# An antibody Fv against a bacterial acyl carrier protein

Target, acyl carrier protein: MTDEIKLELLADLFECEVEDLSAEMSVDEIENWDSMTKLSLIVLMDDECGKTLTSDGIKAFKTVRDIMDFMG

Starting Fv, with heavy chain (HC) and light chain (LC) each numbered sequentially: VH: QVQLQESGPGLVKPSETLSLTCSVSGGSKRFPYSTWIRQPPGKGLEWVGYIIYRPITSYNPSLKSRITISVAPSKNHFSLELTSMTAADTAVYYCARHPYTFSPVRVYWGQGTLVTVSS VL: DIVMTQSPVSLPVTPGEPASISCNSSQSEDELPGLLLLDWYLQKPGQSPKLMIYLGSILHFGVPDRFSGSGSGTDFTLKISRVEAEDVGVYYCMQKRKSRRTFGPGTRVDIK

Modelled complex:
Amino acid sequence: MTDEIKLELLADLFECEVEDLSAEMSVDEIENWDSMTKLSLIVLMDDECGKTLTSDGIKAFKTVRDIMDFMG
Amino acid sequence: QVQLQESGPGLVKPSETLSLTCSVSGGSKRFPYSTWIRQPPGKGLEWVGYIIYRPITSYNPSLKSRITISVAPSKNHFSLELTSMTAADTAVYYCARHPYTFSPVRVYWGQGTLVTVSS
Amino acid sequence: DIVMTQSPVSLPVTPGEPASISCNSSQSEDELPGLLLLDWYLQKPGQSPKLMIYLGSILHFGVPDRFSGSGSGTDFTLKISRVEAEDVGVYYCMQKRKSRRTFGPGTRVDIK
């Protein structure tokens, strides 16, 4: 999965334009970094990346790059 | 207010290709999954496949070689093509649009369309 | 491939009494933290299926709290604490696994 596709998936999940999302962004800069979005991220990781994302894994994310690296 | 409507032929000849379109009105960009599900008469539900924001697809392995699912850039239409139709493919075909999590009012189904494969 | 089973195949019920439907997977899913990768649908006669419970135990909007879902590993249960006439139809479980979706064969719930 390319970085372009990863960013497109994450932009859709975060309800923003892909042009407004970058790998360098802090997760704290994501407007809707809330419990429903985190649940959606868990499902996205299972479906599209074949990865099992845990609560500890979510807490460890500091940047969008960290999320993208977990996606594979 | 989101409405889905299946359209396409109700009758398909054996060995031909089924082409169905799902029209989506009142849609939201927040529904990444465009999904097809079918139900043979008197039988249970069978997942056919989905497409997410281009070009990510997943297909039922038992049908995978025969399936193509696509979505229009506007996301107002998505389609199913199923090749080499047989009597076993006779079913009601449903389209659905949904998010990663099924929160209230975010899972939308069409009414279903019966497709019969003539013998 | 995952094979899903449901029991019973048919469940005759008396309104006001509890009901329980089981769903089993041939393969264990990796469980997400606090979540089950299994959804429940109800198909009433002549209608499209409707989502009732998702991620094992979360009620979809508008679903009465007499419905509950639970399970772990390969075994999943939908319970109705007091059945009402409007609850009749076919209940399907669906397991999600790494981009795949697999429906169970269904359990028909009918009034006795």

All structures and binding outcomes described here were predicted by computation, not measured.

## The light chain and the target's acidic patch

Changing LC Ser99 to Phe, in CDR-L3, made the modelled interaction much weaker. The serine had hydrogen-bonded to the backbone of target Asp47. Phenylalanine has no hydroxyl and needs far more room, either of which may have mattered, but the mutant had no reliable pose to inspect.

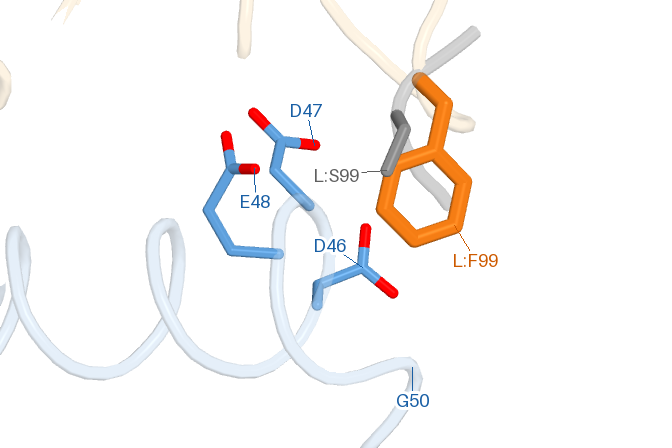
LC Ser99 to Phe beside target Asp46, Asp47 and Glu48, with the old side chain gray, the new one orange and target residues blue. Here and below, any dashes link polar atoms that lie close in one sampled model; the discussion ignores those that don't recur across predictions.

Pairing LC Leu37 to Glu with LC Ser99 to Tyr weakened the modelled interaction. Again the pose was uncertain. LC Leu37, in CDR-L1, had grazed target Asp46, so glutamate might have brought like charges together, while tyrosine's hydroxyl probably lay too far out to replace serine's. The starting sequence remained the working design.

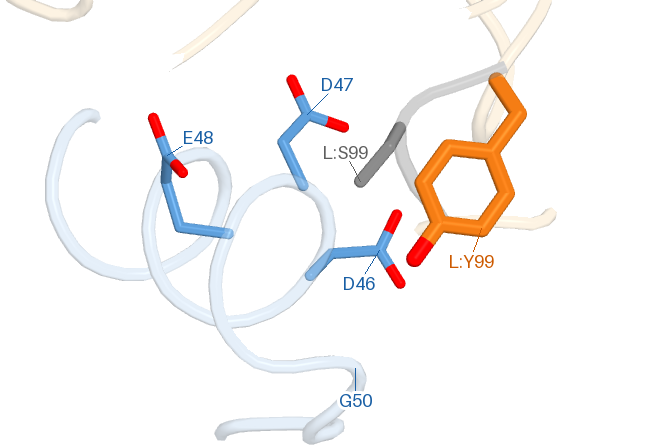
LC Ser99 to Tyr beside target Asp46, Asp47 and Glu48.

With HC Arg54 to Lys and LC Leu37 to Gln, the modelled interaction was essentially unchanged. In CDR-H2, the shorter lysine lost arginine's salt bridge to target Glu8, while glutamine brushed target Asp46 as leucine had. New packing of HC Pro32 on target Asp12 and LC Leu32 on target Asp46 may have compensated. Neither mutation was kept.

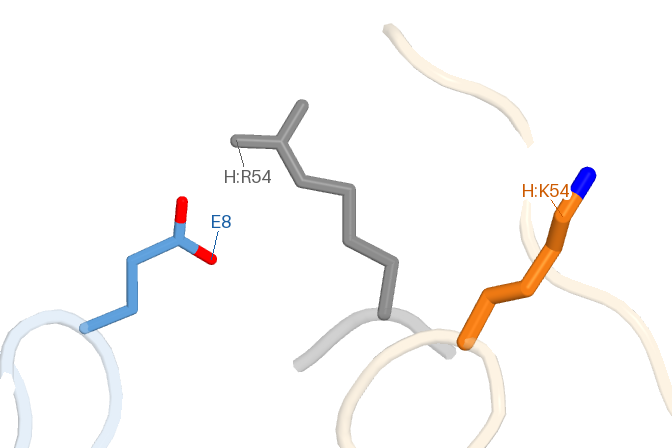
HC Arg54 to Lys near target Glu8.

## The heavy chain and the helical face

HC Ile56 to Leu, together with HC Phe102 to Tyr, strengthened the modelled interaction. Position 56 in CDR-H2 moved from target Glu48 to Leu9, a more natural partner for a hydrocarbon side chain. In CDR-H3, where phenylalanine had made no stable contact, tyrosine lay against target Met36, Ser40 and Val43, and its backbone hydrogen-bonded to target Ser40. Either mutation could have supplied the gain, and both entered the working design.

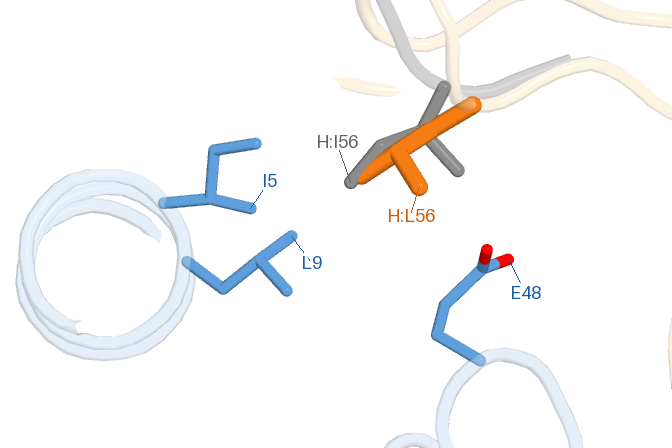
HC Ile56 to Leu with target Ile5, Leu9 and Glu48.

The modelled interaction became much stronger when HC Tyr100, in CDR-H3, was changed to Leu. Tyrosine had rested on target Leu9, Asp12 and Leu44; leucine kept the first two and exchanged the last for target Leu13. HC Tyr53 gained a hydrogen bond to target Asp12, although HC Arg30 lost a salt bridge to target Glu17. A compact aliphatic side chain apparently fitted this leucine-rich surface better than a long, rigid phenol. The mutation was carried forward.

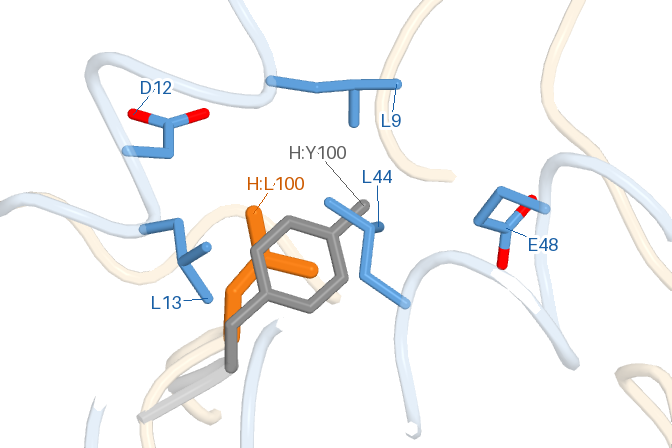
HC Tyr100 to Leu among target Leu9, Asp12, Leu13, Leu44 and Glu48.

## The CDR-L3, CDR-L1 and CDR-H1 loops

LC Arg97 to Ile left the modelled interaction about as strong as before. The arginine had only skimmed target Asp46 and Asp47, and isoleucine found no lasting partner. Neighbouring LC Lys98 and Ser99 lost hydrogen bonds to those aspartates, so the contacts did not explain the even result. Arginine was retained.

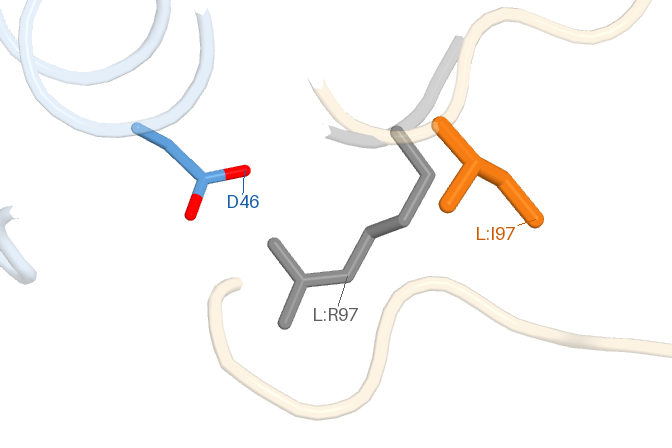
LC Arg97 to Ile near target Asp46.

A mutant combining HC Phe31 to Leu and LC Pro33 to Asp showed a stronger modelled interaction. HC position 31 had no consistent target contact before or after. In CDR-L1, aspartate packed against and hydrogen-bonded to target Ser35, which proline had not engaged and its side chain could not have bonded to. The pose also shifted: HC Tyr50 moved its hydrogen bond from target Glu48 to Asp47, and HC Tyr33 packed against that same aspartate. The gain could not be assigned to one mutation, and both joined the working design.

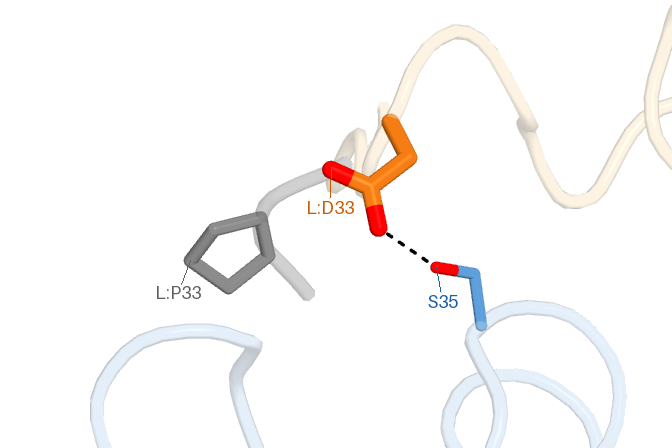
LC Pro33 to Asp at target Ser35, with the old binder laid onto the new pose.

HC Lys29 to Arg with LC Glu31 to Tyr gave a weaker modelled interaction. Both reached new partners: arginine formed a salt bridge with target Glu17 where lysine had held nothing, and tyrosine hydrogen-bonded to target Asp46 where glutamate had grazed target Ser55. However, the pose moved, and HC Tyr33 and Tyr50 lost their hydrogen bonds to target Asp47. That loss plausibly outweighed the new bonds, and the pair was dropped.

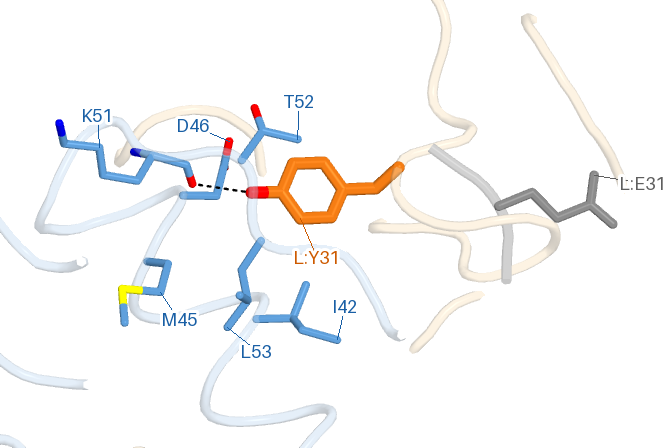
LC Glu31 to Tyr near target Ile42, Asp46 and Leu53, with the old binder laid onto the new pose.

## The heavy-chain aromatic residues

After HC Tyr102 to His, the modelled interaction was much weaker. In the working design's shifted pose the tyrosine no longer had a persistent target contact, whereas histidine packed on target Ser40. These contacts did not account for the drop. The larger ring may have supported the shape of CDR-H3, and it stayed.

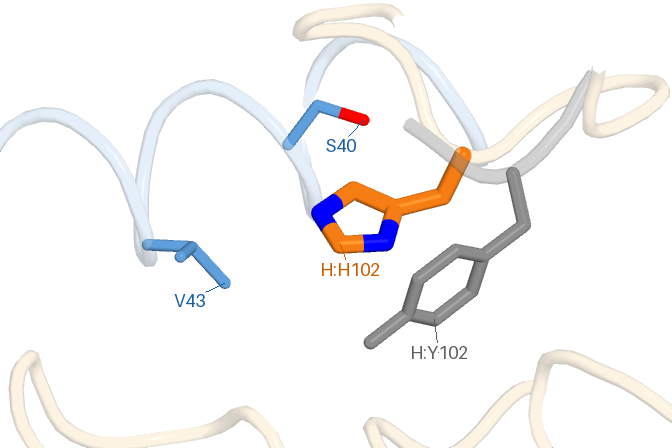
HC Tyr102 to His near target Ser40 and Val43.

HC Tyr50 to Ile plus LC Leu32 to Arg also weakened the modelled interaction greatly. No dependable pose emerged. Isoleucine could not reproduce tyrosine's hydrogen bond to target Asp47. LC Leu32 had nestled against target Ser35, Lys38 and Leu39, where arginine risked placing one positive charge beside another. Either could have done the damage, and neither was kept.

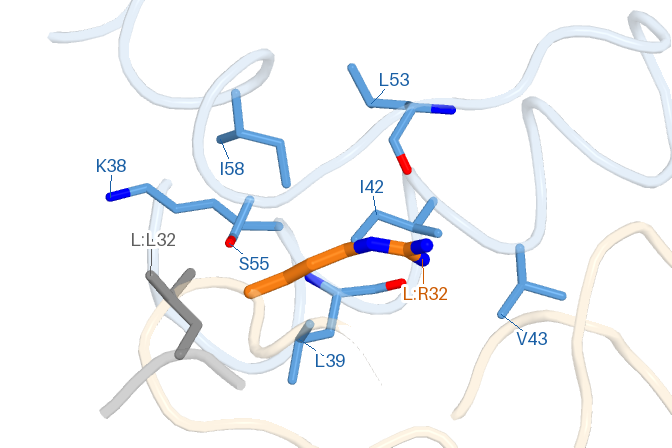
LC Leu32 to Arg near target Lys38, Leu39 and Ile42, with the mutant laid onto the earlier design's pose.

Combining HC Tyr33 to Ile with HC Tyr50 to Arg led to a far weaker modelled interaction. Both tyrosines had packed against target Asp47 and hydrogen-bonded to it. Isoleucine held no target residue, and arginine formed a salt bridge with target Glu48 instead, while HC Arg54 lost its own bridge to that glutamate. Extra positive charge seemed a poor substitute for two well-placed phenols, and the working design kept both.

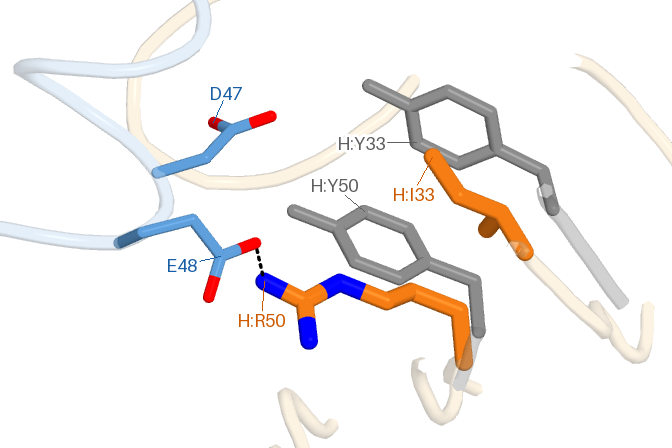
HC Tyr33 to Ile and HC Tyr50 to Arg at target Asp47 and Glu48, with the old binder laid onto the new pose.

## Polar contacts and packing around the central helix

The modelled interaction weakened with LC Asp30 to Tyr and LC Ile58 to Val. In CDR-L1, aspartate had packed on target Thr54 and hydrogen-bonded to both the backbone and side chain of target Ser55. Tyrosine instead lay on target Ile42 and bonded to the backbone of target Leu53, which LC Arg97 no longer did. In CDR-L2, valine packed on target Met36, which isoleucine had only brushed. Losing the carboxylate's paired bonds was a likely cost, and both mutations were set aside.

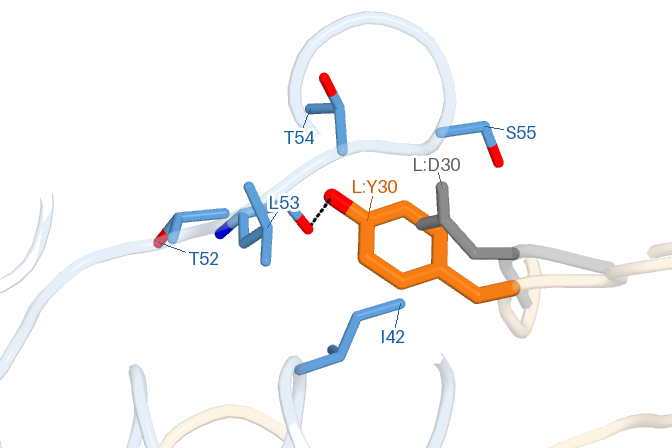
LC Asp30 to Tyr with target Ile42, Leu53, Thr54 and Ser55.

HC Leu100 to Ser, made alongside LC Leu36 to Phe, sharply weakened the modelled interaction. HC Leu100 by then covered target Val43 and Leu44, whereas serine touched only target Leu13. Phenylalanine lost LC Leu36's marginal contact with target Leu39, and LC Asp30 lost part of its hold on target Thr54 and Ser55. Serine was probably too small and polar for the hydrophobic patch, although the second mutation clouded that reading. Both leucines remained.

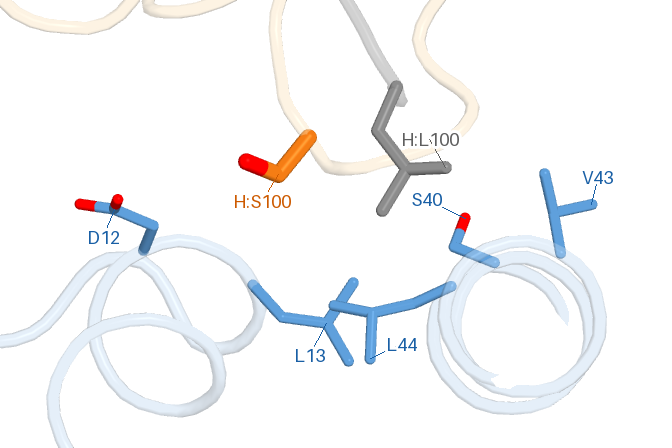
HC Leu100 to Ser among target Leu13, Ser40, Val43 and Leu44.

LC Ser99 to His produced a weaker modelled interaction and was not adopted. In the working design, serine hydrogen-bonded to target Asp47 and the backbone of target Asp46; histidine merely packed on target Asp47. As with phenylalanine and tyrosine, a ring seemed unable to stand in for a short hydroxyl-bearing side chain.

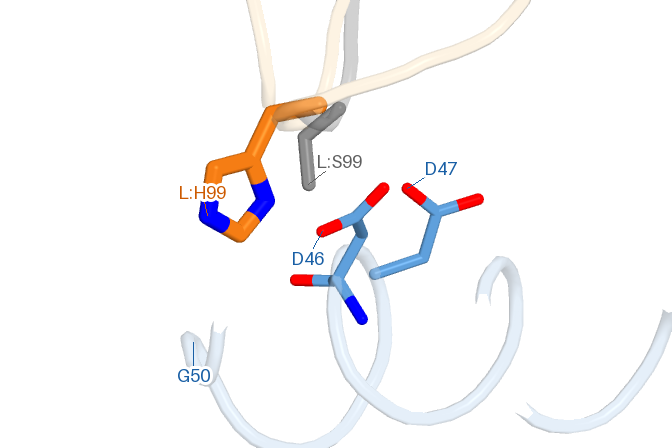
LC Ser99 to His beside target Asp46 and Asp47.

With HC Tyr33 to Phe and HC Thr101 to Ala, the modelled interaction became far weaker. Phenylalanine, lacking only the hydroxyl, kept neither the hydrogen bond nor the packing at target Asp47, and LC Ser99 lost its bond there too. Alanine, like threonine, only grazed target Leu13 and Ser40, adding a light touch on target Glu15. This pointed to the hydroxyl, though an effect of alanine on CDR-H3 could not be excluded. The pair was discarded.

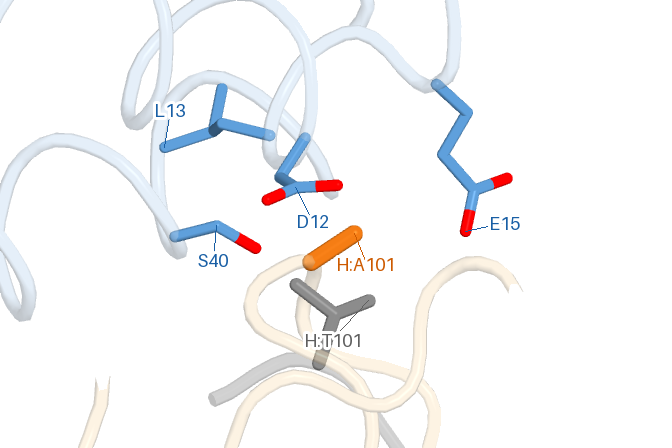
HC Thr101 to Ala near target Asp12, Leu13, Glu15 and Ser40.

## The complex as a whole

The best design carried HC Phe31 to Leu, HC Ile56 to Leu, HC Tyr100 to Leu, HC Phe102 to Tyr and LC Pro33 to Asp. Its modelled interaction was much stronger than the starting design's, and its interface was confidently predicted.

Final sequence: VH: QVQLQESGPGLVKPSETLSLTCSVSGGSKRLPYSTWIRQPPGKGLEWVGYIIYRPLTSYNPSLKSRITISVAPSKNHFSLELTSMTAADTAVYYCARHPLTYSPVRVYWGQGTLVTVSS VL: DIVMTQSPVSLPVTPGEPASISCNSSQSEDELDGLLLLDWYLQKPGQSPKLMIYLGSILHFGVPDRFSGSGSGTDFTLKISRVEAEDVGVYYCMQKRKSRRTFGPGTRVDIK

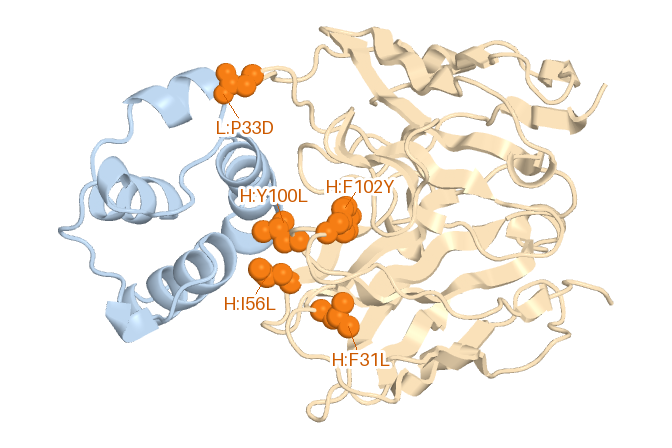
The final complex, with the target pale blue, the binder pale orange and side chains that differ from the start as orange spheres.

The predictions favored a polar network centred on target Asp47: phenolic hydroxyls from HC Tyr33 and Tyr50, a small hydroxyl from LC Ser99 and a salt bridge from LC Arg101. On either side, LC Arg97 and HC Arg54 paired with target Asp46 and Glu48, though both had been replaceable in earlier poses.

For target Val43 and Leu44, the predictions favored a medium-sized aliphatic residue, leucine, at HC position 100. The preferred design also laid LC Leu32, Leu35, Leu37 and Leu55 along the helix bearing target Met36 and Leu39, set aspartates at LC positions 30 and 33 against target Ser55 and Ser35, and kept tyrosine at HC position 102 despite its lack of steady contact.

The predictions argued against rings at LC position 99, tyrosine or serine at HC position 100, histidine at HC position 102, and new salt bridges or hydrogen bonds gained at the expense of the network around target Asp47.